# Designing a minibinder for an Aliivibrio CI repressor domain protein

Our target is a bacteriophage CI repressor C-terminal domain-containing protein from Aliivibrio.

Target sequence: MLLSWSRCRRGLKTVTKSKYSLGIGEAFPESEESQVANATSIGSFRLRSGTLEETNSFVLDKSISEELETENLILVKEDTQRLLVDKESTHATSGKYLIDMDGSFSINELQRLPGKKLAISFNGSTINVEEDDIKVVGRVAMVMGKE

Starting binder: SEIEDALRAFYSNLIRDPSRTRFHAERVEGPEGPVYRTYAERAVRRGGRPRYRRTFLVQMDEEEFEEILEEYRRASQ

Backbone model:
């Protein structure tokens, strides 16, 4: 198996230093058939000034979706970054999310607060909102490219 | 190569040990024009001979691949 990274066994789990790091094993068979045939096409969008514009799809090796434990990924392009967004993760807790605020999309760090509230970070400032005031589209599960 | 260095930067969060990983791009003619397939490669020591294992990562169209190279060039000054 291409992505049989083990972090942990029962009880005590070893977390990798980077939550976005996929360790491609140090080896696998020389006659590997990890061709494009084991890949999946995902929708791709460019985020610009609060707007998502659909662009040509990307093709990812299925092991990437398997490692991220989701079958519903989209790629979002923002500046020099290409972000894989997991649309199955829509209940925000802590992390970076693609959100929709009254039709304006953005990618922000969120932190769940008591009372069904979310803290949203904007350029170092934080705004608290009611959970129902925004729509969480998905969690950023992986980032490619430079910040 | 410049391509390898650009891919190493692009995939630095995806690959656990990018400094010890080789990267490769392959231009392939697709049904809607050329596409670029990108791979990670690592040396393997089996049978006393070094071998390289190649793992597909992402396929993108030519425009996207050129953007990644251009962004790397600008970041590298």
């Amino acid at each position: 198996m291409l992505l049989s990274w083990s972090r942990c066994r029962r009880g005590l789990k070893t977390v990798t230093k980077s939550k976005y790091s996929l360790g491609i094993g140090e080896a696998f068979p020389e006659s590997e058939e990890s061709q494009v045939a084991n890949a999946t096409s995902i929708g791709s969008f460019r985020l610009r000034s609060g707007t998502l514009e659909e662009t040509n799809s990307f093709v990812l090796d299925k092991s990437i979706s398997e490692e991220l434990e989701t079958e519903n990924l989209i790629l979002v392009k923002e500046d020099t970054q290409r972000l894989l967004v997991d649309k199955e993760s829509t209940h925000a807790t802590s992390g970076k999310y693609l959100i929709d605020m009254d039709g304006s999309f953005s990618i922000n760090e969120l932190q769940r607060l008591p009372g069904k509230k979310l803290a949203i970070s904007f350029n170092g400032s934080t705004i608290n909102v009611e959970e129902d005031d925004i729509k969480v589209v998905g969690r950023v599960a992986m980032v490619m490219g430079k910040e | 190569s410049e391509i390898e260095d650009a891919l190493r930067a692009f995939y630095s969060n995806l690959i656990r040990d990018p400094s010890r990983t080789r990267f490769h791009a392959e231009r392939v003619e697709g049904p809607e024009g050329p596409v670029y397939r990108t791979y990670a490669e690592r040396a393997v020591r089996r049978g006393g001979r070094p071998r390289y294992r190649r793992t597909f990562l992402v396929q993108m169209d030519e425009e996207e691949f050129e953007e990644i190279l251009e962004e790397y060039r600008r970041a590298s000054q």

Every structure and outcome here is a computer prediction, and none is a laboratory measurement.

## 1. T55W

Our reference is always the best design so far, so we begin with the starting binder. In its third strand, T55 just grazes the target's S34, and we swap it for tryptophan.

The T55W variant's predicted grip on the target is tighter than before. The binder shifts, and W55 rests against target I24 and G25. The large ring probably reaches surface that threonine is too short to cover. This becomes the reference.

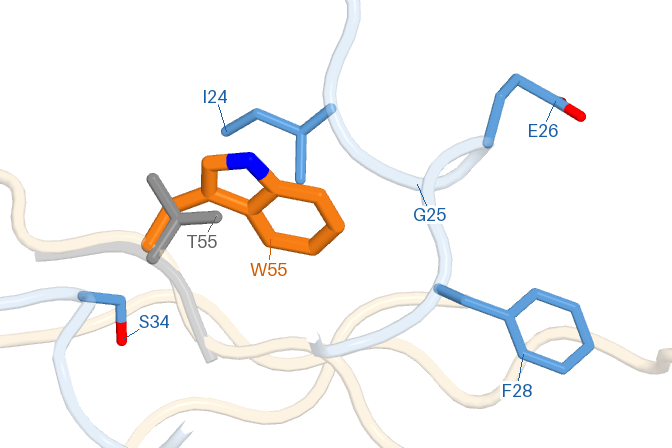
T55W near target I24, G25 and S34, with the old side chain gray, the new one orange and target residues blue. Only one of the repeated predictions is pictured each time, with dashes for its possible hydrogen bonds; the text goes by what most predictions agree on, which may be fewer bonds.

## 2. E64I

Now for E64I, in the binder's second helix. The glutamate lies against target F58 and forms salt bridges with target K77 and R82.

Predicted affinity falls far below the reference, and no reliable bound arrangement emerges. Isoleucine cannot pair with those positive charges, which probably explains the loss. We keep the glutamate.

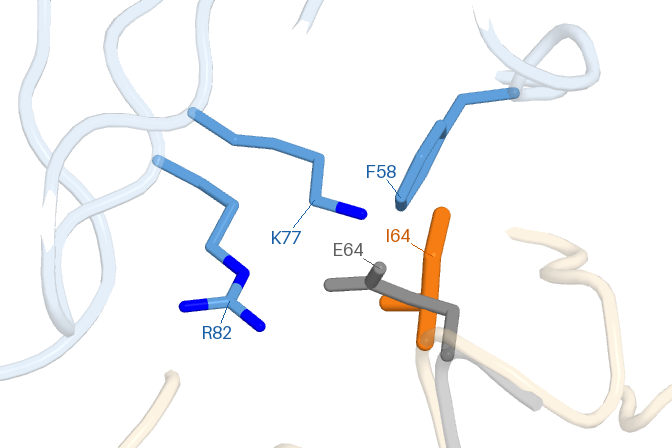
E64I overlaid on the reference pose, beside target F58, K77 and R82.

## 3. Y11W, R42M, W55N and L57W

Here the binder's Y11 leans on target M144, R42 brushes target I24, and W55 covers target I24 and G25. Its L57 shares a backbone hydrogen bond with target D61.

The predicted effect of these mutations is that binding gets much weaker. The complex is too uncertain to read. The added tryptophans may crowd the interface, but we cannot single out a cause, and we discard the set.

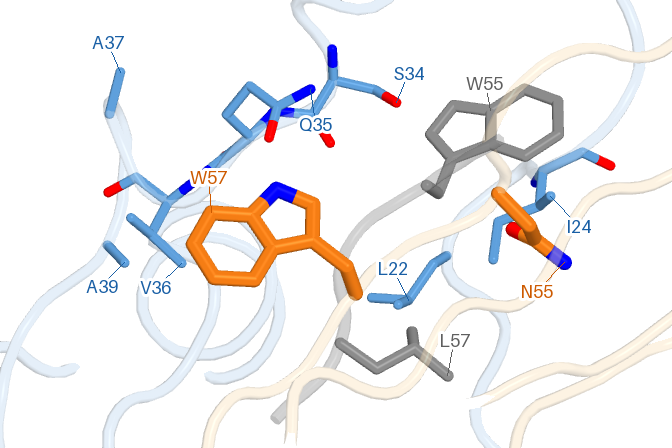
L57W and W55N overlaid on the reference pose, near target L22, I24 and S34 through A37.

## 4. R37M, Y52F, R53A and D61E

The binder's R37 sits against target V36, R53 meets target A27, and D61 hydrogen-bonds to target N56. Its Y52 has no consistent partner.

Following these mutations, predicted binding is sharply reduced, again without a trustworthy placement. Removing both arginines changes charge as well as packing, and either could matter. The reference stands.

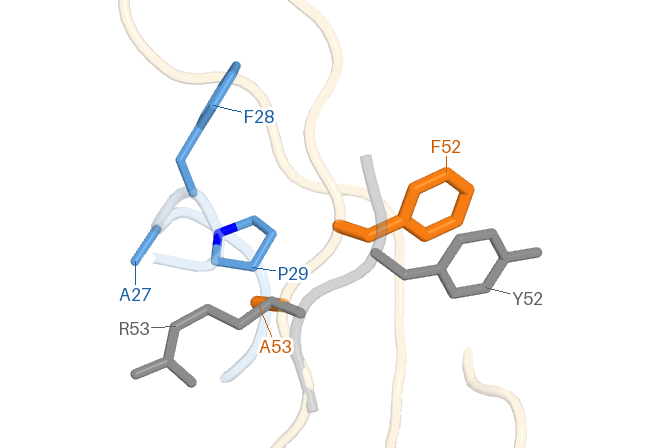
R53A and Y52F overlaid on the reference pose, near target A27, F28 and P29.

## 5. F10Y and L14Y

Let's turn to the binder's first helix. F10 nestles against target R82, M144 and G145, with a backbone hydrogen bond to G145, while L14 touches target M142.

This variant's modelled grip is far looser, and its position on the target is unresolved. Each tyrosine brings a hydroxyl toward a methionine-rich patch, where burial without a hydrogen-bond partner could be costly. We keep neither.

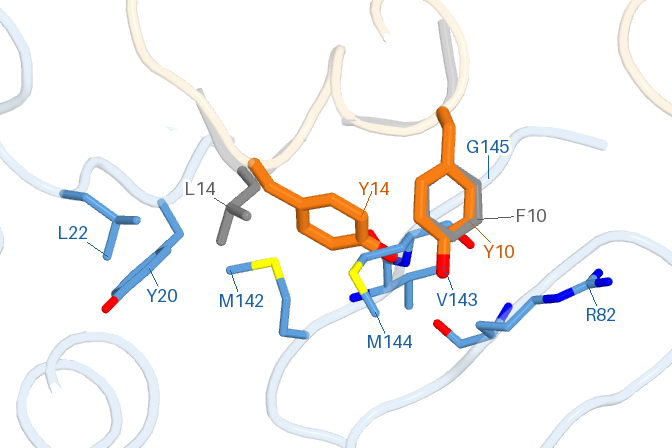
L14Y and F10Y overlaid on the reference pose, near target R82 and M142 through G145.

## 6. I15V and M60W

The binder's I15 sits in a loop with no lasting target contact. M60, in the third strand, rests on target F58.

Predicted affinity improves greatly over the reference. W60 keeps F58 and also reaches target R82 and M144, while V15 skims target S21 and L22. As the binder moves, its R53 gains a salt bridge with target E30, and its E64 trades packing against target F58 for R82.

Tryptophan's broad ring suits a site with aromatic, methionine and arginine neighbors. That is a plausible explanation, though we cannot separate it from valine's contribution. Both mutations enter the reference.

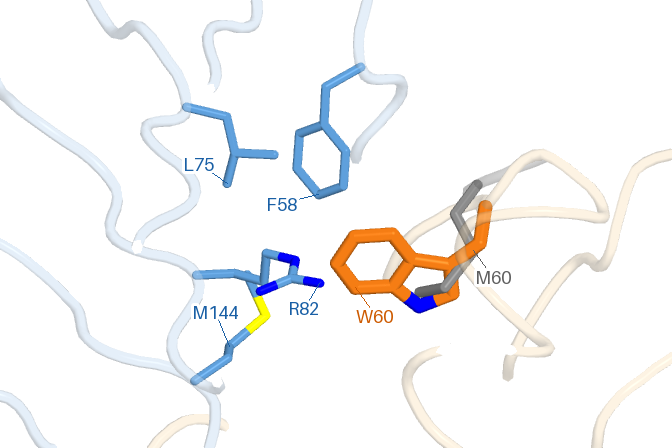
M60W among target F58, L75, R82 and M144.

## 7. F10Y, Q59M, W60Y and E71K

The binder's F10 and W60 both touch target R82 and M144, with F10 also meeting G145 and W60 meeting F58. Its Q59 pairs backbones with target V59, and E71 lies against target T80.

Binding is expected to get much weaker, and there is no dependable complex to inspect. F10Y has now appeared in two poor variants, but never alone. A smaller ring at 60, or a lysine near target R82, could also hurt. We leave these behind.

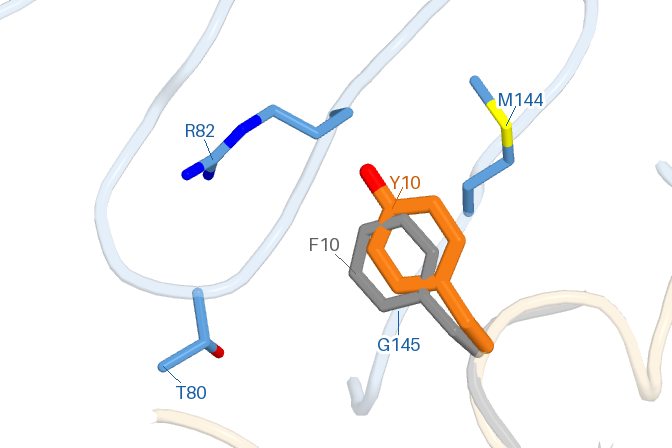
F10Y overlaid on the reference pose, beside target T80, R82, M144 and G145.

## 8. L14F, Y52H, W55N and E64D

The binder's L14 touches target M142, Y52 has no regular contact, and W55 now lies on target F28 and P29. Its E64 forms salt bridges with target R46, K77 and R82.

With these mutations, computed binding is enhanced. F14 fits among target Y20, I64, M142 and M144, a hydrophobic setting that suits a plain aromatic ring. The binder resettles: F14 and R16 make backbone hydrogen bonds with target Y20, S12 makes one to target K19, and V15 settles onto target L22.

Meanwhile, N55 hydrogen-bonds to the backbone of target L22, D64 keeps the K77 and R82 bridges, and H52 stays unengaged. The binder gives up its links from N13 to target V143 and from R53 to target E30. Gripping the Y20 loop may outweigh those losses, though no mutation earns the credit alone. All four carry forward, including W55N, which was part of a poor combination earlier.

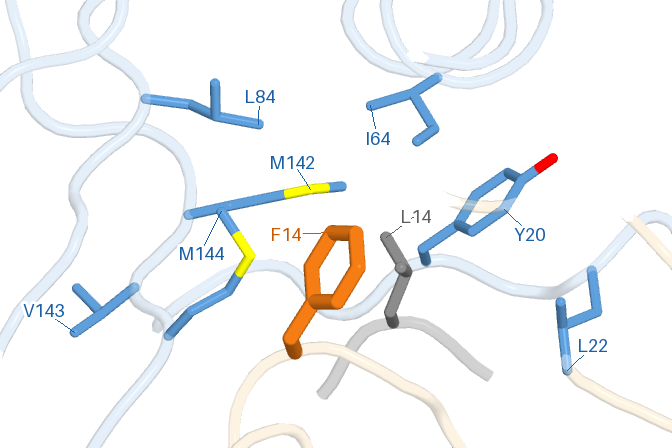
L14F among target Y20, L22, I64, M142 and M144.

## 9. N55Q and E71G

The binder's N55 holds the backbone of target L22, and E71 rests against target T80.

This variant's predicted grip is about as tight as before. Q55 lies against target Y20 and L22 and hydrogen-bonds to target S34 and D61. G71 loses T80, and the binder's F56 leaves target Q35. Either both positions are tolerant or the gains and losses cancel. The reference is unchanged.

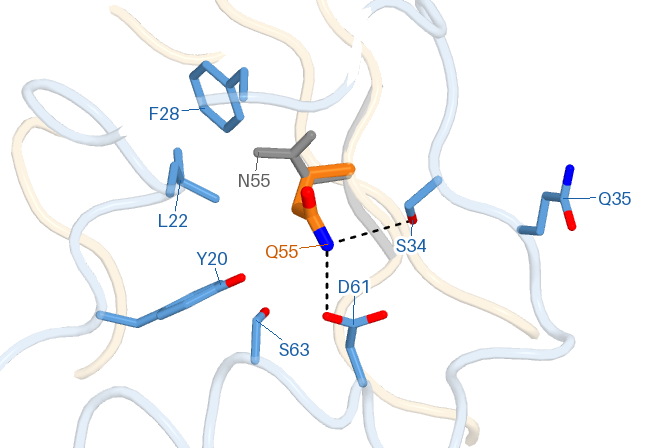
N55Q near target Y20, L22, S34 and D61.

## 10. V15P and L57V

The binder's V15 touches target L22. Its L57 leans on target Y20 and bonds through its backbone to target D61.

Predicted affinity drops far below the reference. V57 keeps the backbone bond but loses Y20, and P15 touches target E67 instead of L22. In the shifted complex, the binder's S12 and F14 release target K19 and Y20, although N13 regains target V143. Proline may distort the loop, and valine may be too short to support Y20. Neither is kept.

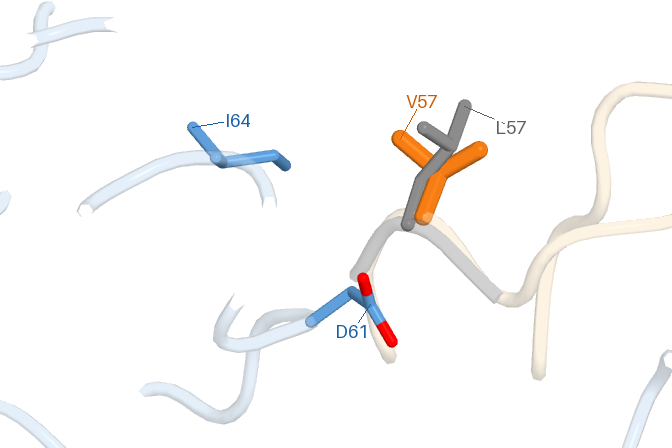
L57V near target D61 and I64, with the old binder overlaid on the new pose.

## 11. T21N

Next comes T21N, at a binder loop position that only grazes target L22.

The predicted effect is that binding gets weaker. N21 still grazes L22, but the binder shifts and its Y39 loses target V36. The local contacts don't explain this, though the loop's shape may depend on threonine. We stay with T21.

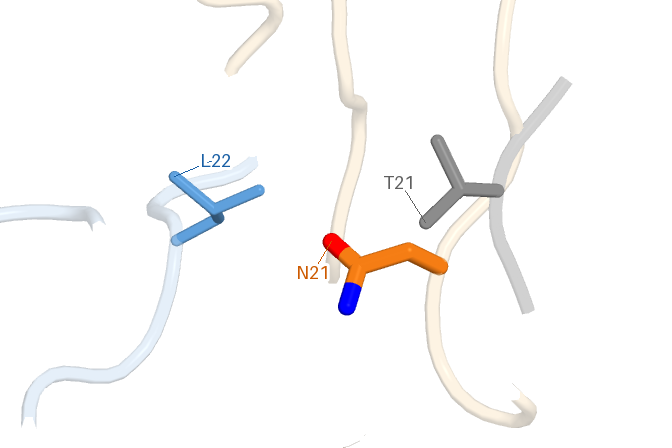
T21N beside target L22.

## 12. S12K, N55W, W60Q and D64Y

The binder's S12 and N55 hydrogen-bond to target K19 and L22, respectively. Its W60 spans target F58, R82 and M144, and D64 pairs with target K77 and R82.

Following these mutations, modelled binding is greatly reduced. K12 loses its partner, W55 moves to target E26 and F28, and Q60 retains only F58. Y64 hydrogen-bonds to target S44 and T55 and lies against L75, K77 and R82, but offers no charge. The binder's F10 also loses its bond to target G145, and F14 leaves target Y20.

New contacts apparently cannot make up for losing both the large ring at 60 and the acid at 64, along with the loop. We discard the variant.

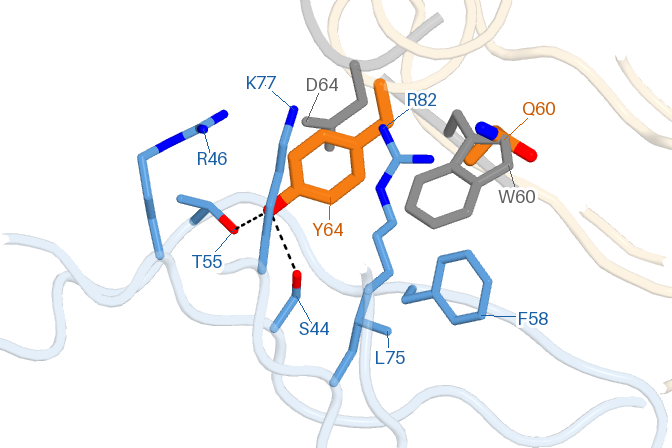
D64Y and W60Q near target S44, T55, F58, K77 and R82.

## 13. F14I and Q59H

The binder's F14 contacts target Y20, I64, M142 and M144, while Q59 runs alongside target V59.

This variant's predicted grip is much looser. H59 preserves glutamine's contacts, but I14 reaches only the methionines. The binder shifts, and S12, V15 and R16 let go of the target loop. That points toward the missing ring, although histidine may contribute. We keep the reference.

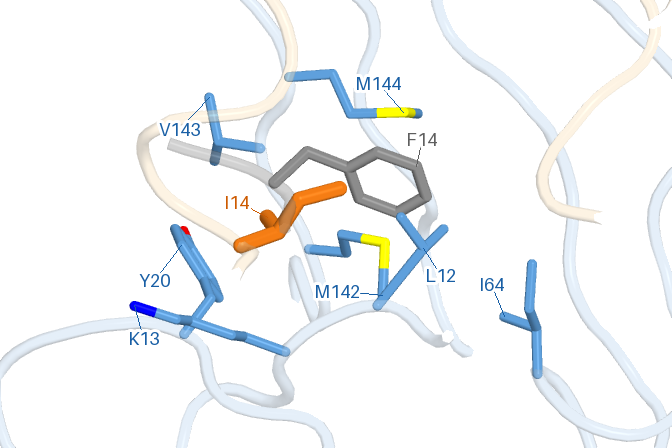
F14I near target Y20, I64, M142 and M144.

## 14. A40S and D64E

In the binder's second strand, A40 touches target L22. Its D64 lies against target K77 and forms salt bridges with K77 and R82.

Predicted affinity is greatly diminished. E64 keeps both bridges, but S40 loses L22, and the binder's S12 and F14 slip off target K19 and Y20. Glutamate served in earlier references, so a polar serine beside leucine is a reasonable suspect. The longer acid might also fit this pose less well. Neither carries forward.

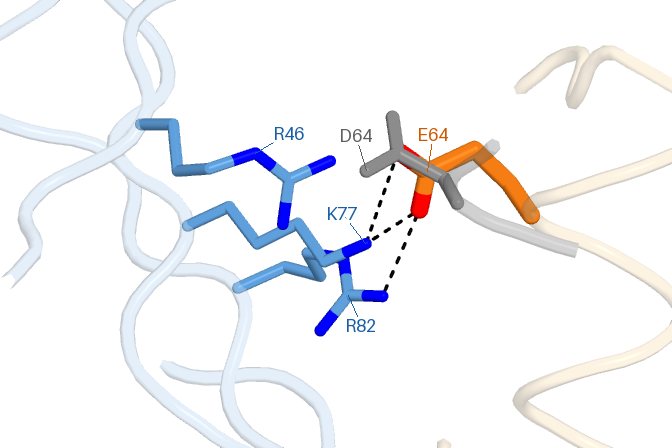
D64E beside target R46, K77 and R82.

## 15. Y11F and R42W

The binder's Y11 rests on target M144, and R42 now lies along target L22 and I24.

Binding is predicted to get much weaker. F11 only brushes M144, and W42 finds no stable partner. The binder's N13 regains target V143, but its bonds to target K19 and Y20 from S12 and F14 disappear, as does V15's contact with target L22. Arginine's flexible chain may follow this surface better than a rigid ring, though the lost hydroxyl at 11 could matter too. The reference holds.

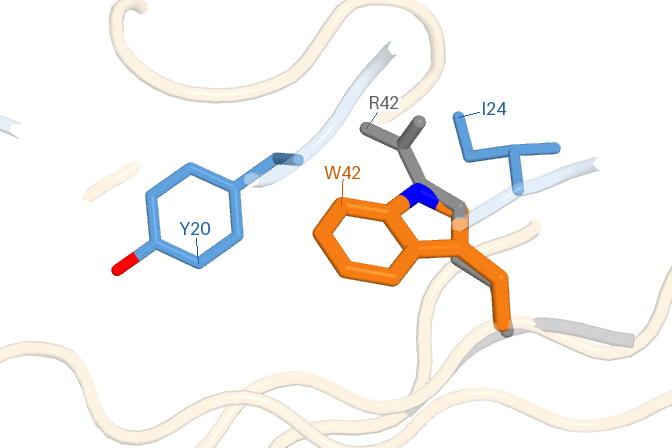
R42W near target Y20 and I24, with the old binder overlaid on the new pose.

## 16. N13D, R16A, E32Y and E67Q

The binder's N13 lightly contacts target K17 through K19, V143, G145 and E147. Its R16 bonds to the backbone of target Y20 and touches S21. E32 hydrogen-bonds to target N56, and E67 forms salt bridges with target R46 and R82.

With these mutations, predicted binding is sharply reduced, and no convincing complex forms. Neutralizing E67 or placing an acid near target E147 could each be costly, but we cannot tell the effects apart. We keep none of them.

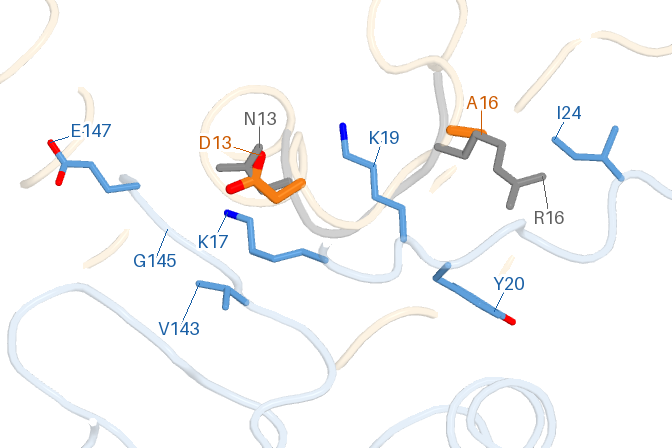
N13D and R16A overlaid on the reference pose, near target K17, K19, Y20 and E147.

## What the predictions favor

Our best design is variant 8, which carries L14F, I15V, Y52H, T55N, M60W and E64D relative to the start. Its interface is confidently modelled, and its predicted binding is far stronger than the starting binder's.

Final binder: SEIEDALRAFYSNFVRDPSRTRFHAERVEGPEGPVYRTYAERAVRRGGRPRHRRNFLVQWDEEDFEEILEEYRRASQ

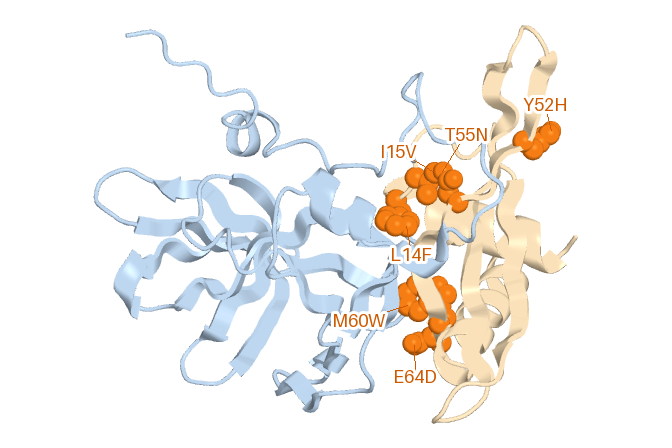
The final complex, with the target pale blue, the binder pale orange and side chains that differ from the start as orange spheres.

The predictions favor a binder whose third strand pairs with the backbone of target V59 and D61, through binder positions 59 and 57, with hydrophobic F56 and V58 alongside. They favor aromatic side chains around target M144: binder F10, Y11, F14 and W60, with F14 reaching target Y20 and W60 reaching target F58.

The target's basic patch of R46, K77 and R82 appears to want acids at binder positions 64 and 67. The evidence is clearest at 64, where isoleucine alone causes a large predicted loss. The target's K19 to I24 loop is held by hydrogen bonds from binder S12, F14, R16 and N55, and by packing from V15, A40, R42 and L57. Position 55 seems more adaptable, accommodating tryptophan, asparagine or glutamine in different settings.

The changes to avoid are removing the charge at 64, putting asparagine at 21 and, on evidence from combined mutations, shrinking the rings at 14 and 60 or adding a hydroxyl at 10. Be wary, too, of anything that loosens the hold on target Y20, a loss that repeatedly accompanies much weaker predicted binding.